Nanobody variants against amicyanin

Target, amicyanin from Pseudomonadota: MNITLIRQCARQLAIALAIKGLVGAMPSACAEEPAQQVAAVSAPVVSIDNFAFNKDTLTVPAGTKVTWTNHDDMLHTIVDETKSFKSDPLDSGDSFSHVFDKPGTYKYFCSLHPHMTGTIIVQ

Starting nanobody, numbered sequentially along the chain: EVQLVESGGGVVQPGRSLRLSCAASGFTFSSAWMHWVRQAPGKGLEWIGNIIDRGYTFYNPSLKSLVTISRDDSTNTLYLQMNSLRAEDTAIYYCARMGPGGSFPRGGFDSWGKGTLVTVSS

Here is the predicted structure of the unmutated complex.
């Protein structure tokens, strides 16, 4: 049902050219953009489960807070290869968060499990 | 060819501090992920912490306030500083190198020392 989102504000889908006859009526269709409203309040969560990050590559806008949550019954860590962030060991149920303000590619790993790696792409 | 030799163990009174050393040879020490583990009498192995090639240290949460791990890459030596020792810290202490396919805590340490005994007794 994503076609309904296409009918959102003309500005969003370049319908501005086609709404010339409707401008006098009303642009209330802009209020039908629920996916954008949901995205504005959500922060991405990377789950650590079965010795893996559930999103091995995650792309986010600059300014996004990313949260890692450990669902294993083993200790894990989140360590950036370029030293931008480093967690303490996370017990089961523990979380670690980091705000990515600067665009770039951030490769990270678990310092306890050499093959557990992930990437955050900040645009 | 790889050798890890622990030293500095002995009998120590409760409440004292002790520094253990691990002399390493036969590999590129500066790039290795090095761990300290211990085994109390009749118990399984307990991970103390590690230090990776960029100098970051990570500790068992239950021991974090009592121990410090450091390395000297110019002398190929790994250190464990232990403070406020208790009788329950009596154990054989091992240094170990994480192998490329290793997975804490299930193993994958590809080299171990023979251990040094620490006895905390009044």
């Amino acid at each position: 049902m994503n076609i309904t989102l296409i009918r959102q504000c003309a500005r969003q889908l370049a319908i501005a050219l086609a709404i010339k006859g409707l401008v006098g009526a009303m642009p209330s269709a802009c209020a039908e953009e629920p996916a954008q409203q949901v995205a504005a309040v959500s922060a991405p969560v990377v789950s650590i489960d079965n010795f893996a990050f559930n999103k091995d590559t995650l792309t986010v806008p600059a300014g996004t807070k990313v949260t890692w949550t450990n669902h294993d019954d083993m200790l894990h860590t989140i360590v950036d290869e370029t030293k931008s962030f480093k967690s303490d060991p996370l017990d089961s149920g523990d979380s670690f968060s980091h705000v990515f303000d600067k665009p770039g590619t951030y490769k990270y790993f678990c310092s306890l499990h050499p093959h557990m790696t992930g990437t955050i792409i900040v645009q | 060819e790889v050798q890890l030799v622990e030293s500095g163990g002995g009998v120590v009174q409760p409440g004292r501090s002790l520094r253990l050393s691990c002399a390493a040879s036969g590999f590129t020490f500066s790039s290795a992920w090095m761990h300290w583990v211990r085994q109390a009498p009749g118990k399984g192995l307990e991970w103390i912490g590690n230090i990776i090639d960029r100098g970051y240290t990570f500790y068992n949460p239950s021991l974090k306030s009592l121990v410090t791990i450091s390395r000297d890459d110019s002398t190929n030596t790994l250190y464990l500083q232990m403070n406020s020792l208790r009788a329950e810290d009596t154990a054989i202490y091992y240094c170990a190198r994480m192998g490329p396919g290793g997975s804490f805590p299930r193993g994958g340490f590809d080299s171990w020392g023979k251990g040094t005994l620490v006895t905390v007794s009044s």

All structures and outcomes here were predicted by computer, and none was measured.

Mutant 1. W33L in CDR1 with S103F in CDR3 scored far below the starting sequence. The binder's Trp33 had rested against target Phe109, Ser111 and Pro114, while Ser103 only grazed target Phe51 and His113. The mutant could not be placed reliably. Losing the broad indole ring was a plausible cause, but the changes were not separated.

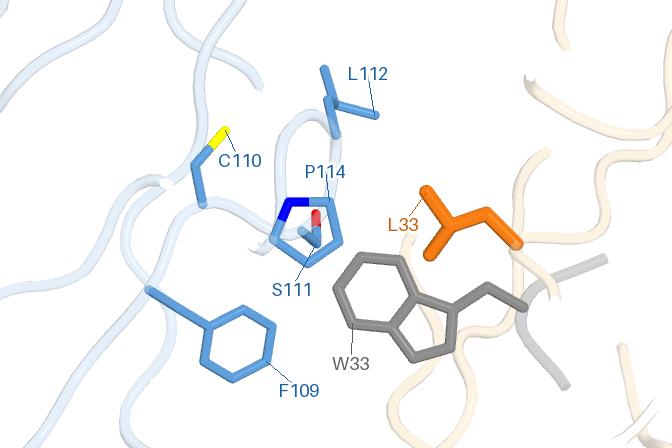
W33L, with the old side chain in gray, the new one in orange, and target residues including Phe109, Ser111 and Pro114 in blue. Dashes in these pictures mark polar contacts in a single prediction; the text follows the consensus of the predictions, so the two can differ.

Mutant 2. The CDR3 pair M98A and F104L was inferior by the score. In the parent sequence, Met98 had brushed target Leu112 and Pro114, and Phe104 had packed against target Leu112 and hydrogen-bonded through its backbone to His113. Both changes removed hydrophobic bulk, but the resulting pose was too uncertain to interpret.

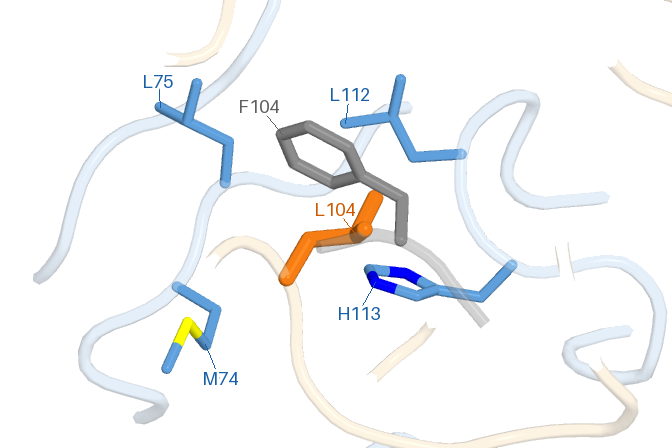
F104L beside target Met74, Leu75, Leu112 and His113.

Mutant 3. Combining W33Y with F104L also scored below the parent sequence. Tyrosine offered a smaller ring where Trp33 had covered target Phe109, Ser111 and Pro114, and leucine removed the aromatic ring beside target Leu112. No dependable binding mode emerged, and either change could have been responsible.

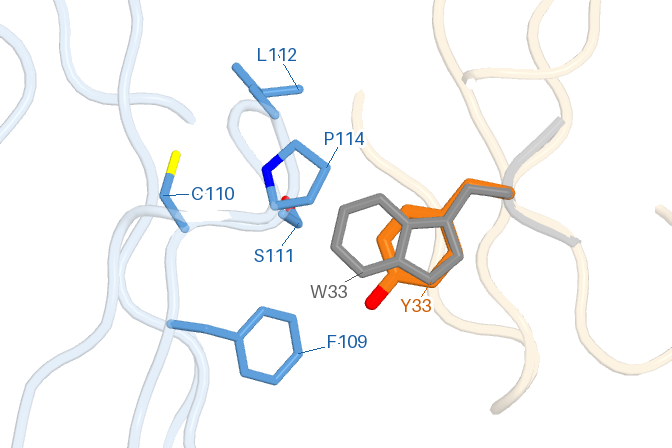
W33Y laid onto the parent's pose, near target Phe109, Ser111 and Pro114.

Mutant 4. N50Q in CDR2 was superior by the score and became the parent sequence. The binder's Asn50 had hydrogen-bonded to the backbone of target Ser111. Gln50, one methylene longer, kept that bond while adding hydrogen bonding and packing with the same serine, which probably explained the gain. Elsewhere, binder Arg54 settled against target Lys83, and the backbone of binder Pro100 lost its bond to target His115.

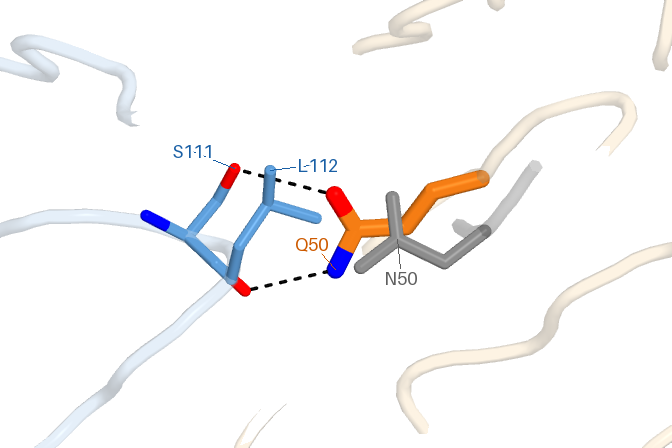
N50Q next to target Ser111 and Leu112.

Mutant 5. With Q50L and F104V, the design fell far below the parent sequence. Leucine's side chain could not reproduce the hydrogen bonds from Gln50 to target Ser111, and valine offered much less surface than Phe104 to target Leu112. Either loss may have mattered, though the predicted complex was too unreliable to show new contacts.

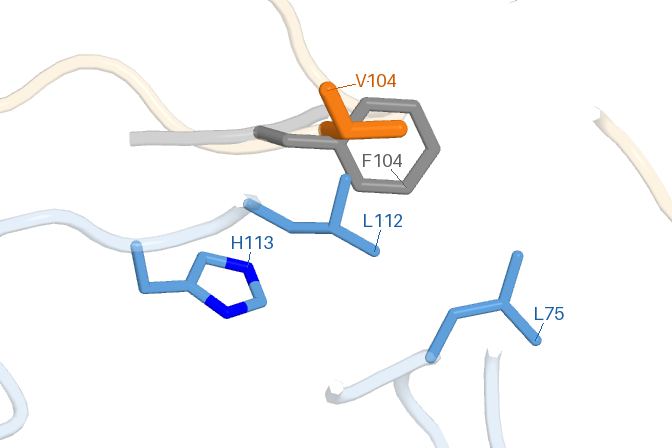
F104V with target Leu75, Leu112 and His113.

Mutant 6. I52L in CDR2 scored below the parent sequence. Ile52 had leaned on target Phe109, whereas Leu52 lay against target Ser111. The side chains are isomers, so the different branching appeared to trade a useful hydrophobic contact for a less suitable polar neighbor.

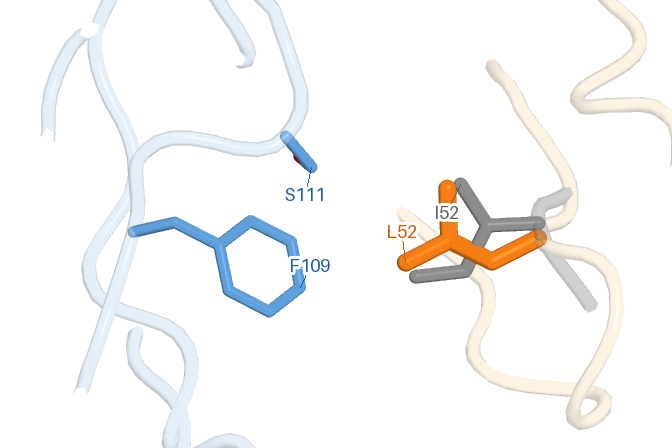
I52L near target Phe109 and Ser111.

Mutant 7. Y59F in CDR2 scored about level with the parent sequence and was not kept. Both rings made only glancing contact with target Pro89, suggesting that the tyrosine hydroxyl contributed little to the interface.

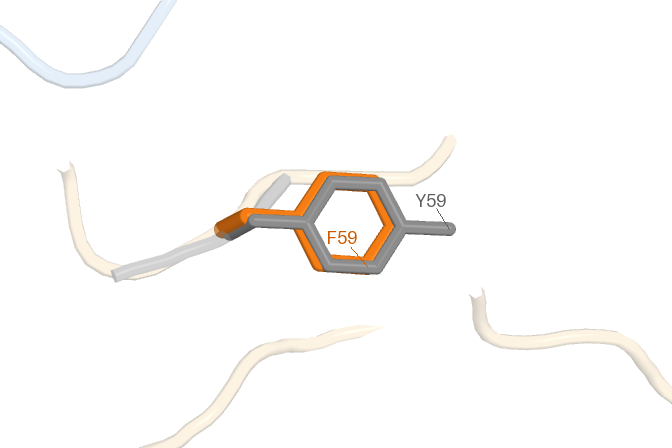
Y59F, with no target residue close enough to be drawn.

Mutant 8. W33F together with F104L was inferior by the score. Phe33 still met target Phe109 and Ser111 but no longer reached Pro114. Leu104 preserved the packing against target Leu112 and the backbone-mediated bonds to Leu112 and His113, and binder Asp53 gained a salt bridge to target Lys83. The missing proline contact was a possible cause, although the smaller residue at 104 could also have contributed.

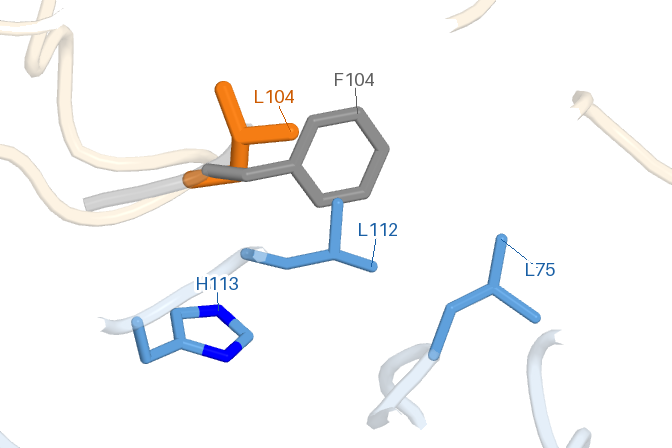
F104L alongside target Leu75, Leu112 and His113.

Mutant 9. The single change F104E scored below the parent sequence. Glu104 merely skimmed target Leu112 and His113, without the packing or backbone hydrogen bonds of Phe104. A carboxylate, which is costly to remove from water, seemed poorly suited to this largely nonpolar patch.

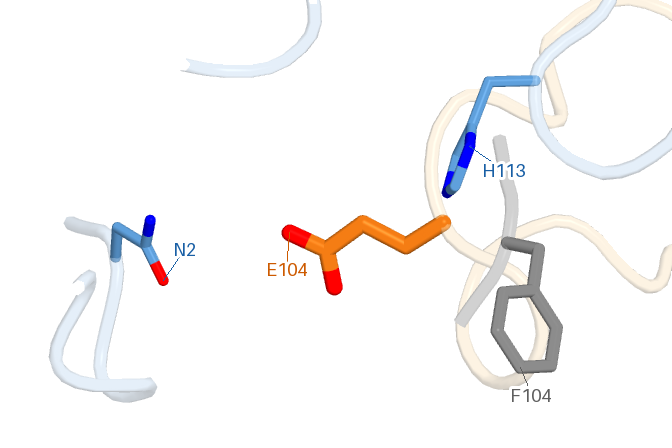
F104E, with the old binder laid onto the new pose and target Asn2 and His113 shown.

Mutant 10. On its own, W33N was far inferior by the score. Asn33 hydrogen-bonded to the backbone of target Ser111 but gave up the tryptophan's packing across Phe109, Ser111 and Pro114. Binder Pro100 regained its backbone bond to target His115. These polar contacts apparently could not replace a wide aromatic face.

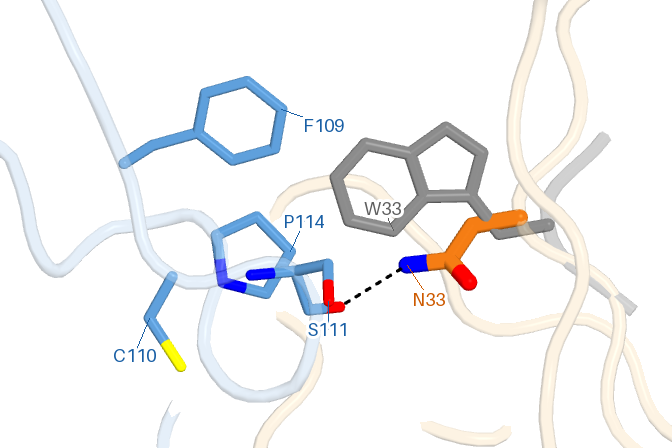
W33N facing target Phe109, Cys110, Ser111 and Pro114.

Mutant 11. Y56W in CDR2 scored above the parent sequence and was carried forward with N50Q. Tyr56 had lain against target Val79, Lys83 and Lys86, and Trp56 kept those neighbors while also reaching Phe85. The larger ring probably covered more nonpolar surface, including the lysines' hydrocarbon stems. The gain came despite a lost salt bridge between framework Lys64 and target Asp88.

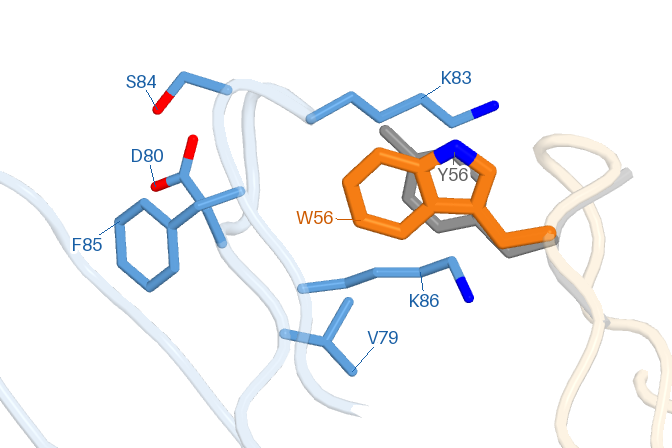
Y56W among target Val79, Lys83, Phe85 and Lys86.

Mutant 12. The reversion Q50N, paired with P105G in CDR3, was superior by the score and became the parent sequence. Binder Asn50 retained only the bond to the backbone of target Ser111, and Gly105 largely gave up the proline's contact with target Met74. The pose shifted, bringing binder Trp33 onto target Leu112, and binder Ile52 and Arg54 onto target Phe109. Arg54 left target Lys83, and Trp56 left target Phe85 and Lys86. Glycine's flexibility may have let the binder reseat, but neither change was tested alone in this parent.

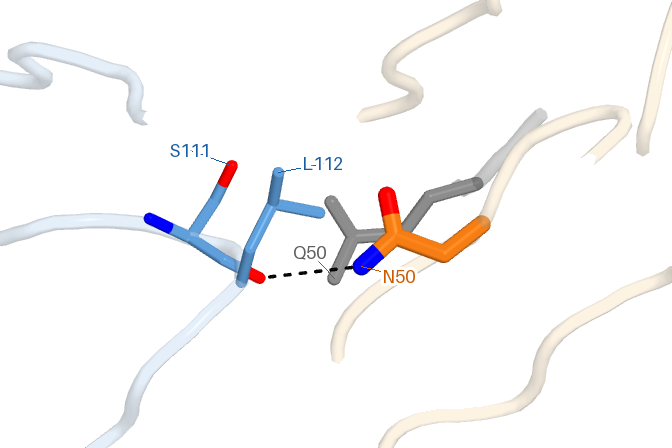
Q50N beside target Ser111 and Leu112.

Mutant 13. T57W in CDR2 plus F104V scored far below the parent sequence. Trp57 lost the backbone hydrogen bond that Thr57 had made to target Lys86. Val104 kept its backbone bonds and its contact with target Leu112, but lacked the phenyl ring's packing against Met74, Leu75 and His113. As the binder moved, its Trp33 came off target Leu112, and its Arg54 and Trp56 came off target Phe109. New contacts from binder Ile52, Trp56 and Pro61 to target Ser111, Lys86 and Leu75, respectively, evidently did not compensate.

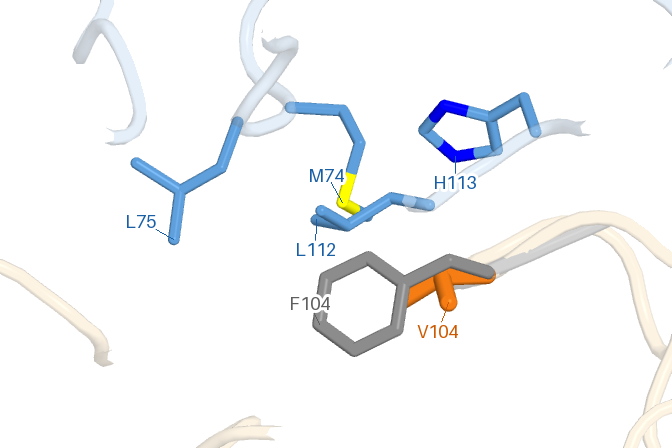
F104V near target Met74, Leu75, Leu112 and His113.

Mutant 14. By the score, I52V with Y59F was inferior to the parent sequence. The shorter Val52 lost target Phe109 and only brushed Ser111, while Phe59 stayed at the fringe of target Pro89. Because Y59F alone had been neutral in an earlier parent, I52V was the likelier cause.

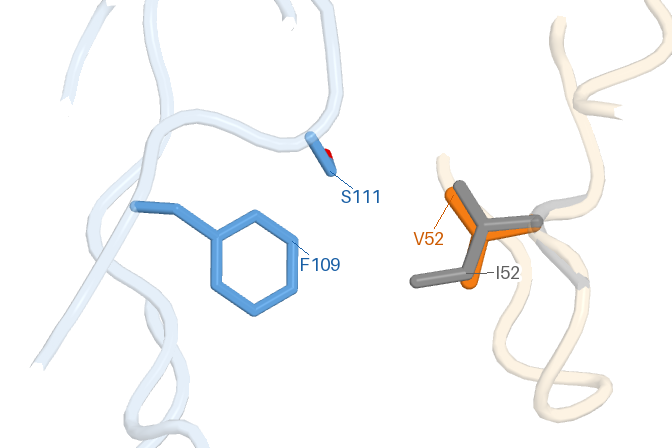
I52V with target Phe109 and Ser111.

Mutant 15. R54K in CDR2 left the score essentially unchanged and was not adopted. Arg54 had hydrogen-bonded to the backbone of target Glu81 and rested on Phe109, whereas Lys54 scarcely reached Glu81. Those contacts therefore seemed dispensable, at least with the positive charge preserved.

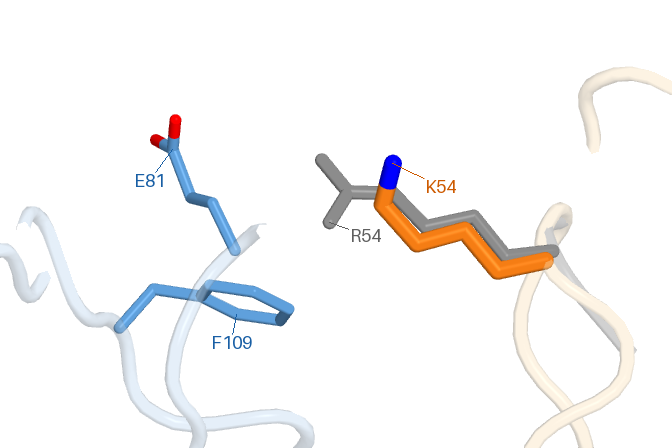
R54K near target Glu81 and Phe109.

Mutant 16. T57D scored below the parent sequence. Asp57 made the same backbone hydrogen bond to target Lys86 as Thr57, so the contacts did not explain the drop.

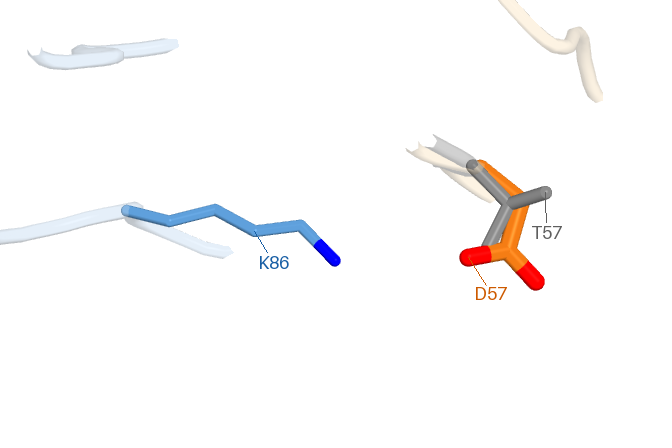
T57D next to target Lys86.

The best design was mutant 12, which scored far above the start and had a confidently predicted interface. With position 50 back to asparagine, it differed from the start only by Y56W and P105G.

Final sequence: EVQLVESGGGVVQPGRSLRLSCAASGFTFSSAWMHWVRQAPGKGLEWIGNIIDRGWTFYNPSLKSLVTISRDDSTNTLYLQMNSLRAEDTAIYYCARMGPGGSFGRGGFDSWGKGTLVTVSS

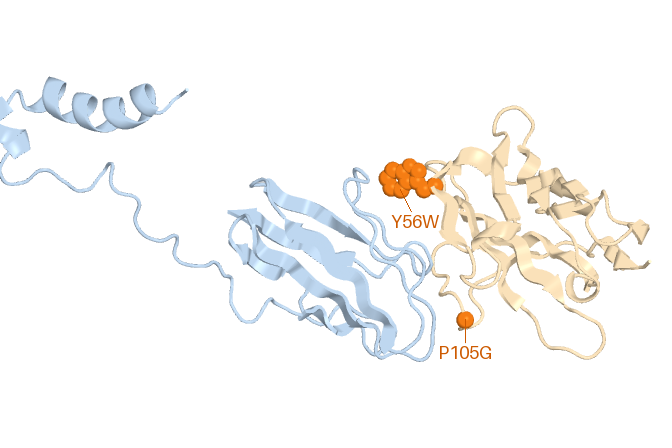
The final complex, with amicyanin in pale blue, the nanobody in pale orange, and the changes Y56W and P105G marked by orange spheres.

The predictions favored a binder that covered amicyanin's loops and its strand residue Phe109 with large aromatic side chains. Binder Trp33 spanned target Phe109, Ser111, Leu112 and Pro114; binder Phe104 met target Met74, Leu75, Leu112 and His113; and binder Trp56 lay on target Val79, Lys83 and Phe109. The binder's Trp47 and Phe58 added further aromatic packing but were never varied.

Around these rings, the predictions preferred isoleucine at 52 against target Phe109, threonine at 57, and an amide at 50 able to hydrogen-bond to target Ser111. Glutamine did better at 50 while Pro105 was present, and asparagine succeeded together with Gly105. Conservative changes at 54 and 59 made little difference. The predictions argued against shrinking Trp33, reshaping Ile52, or placing an acid at 57 or 104. Smaller aliphatic residues at 104 also looked unfavorable, although they were only tried alongside other changes.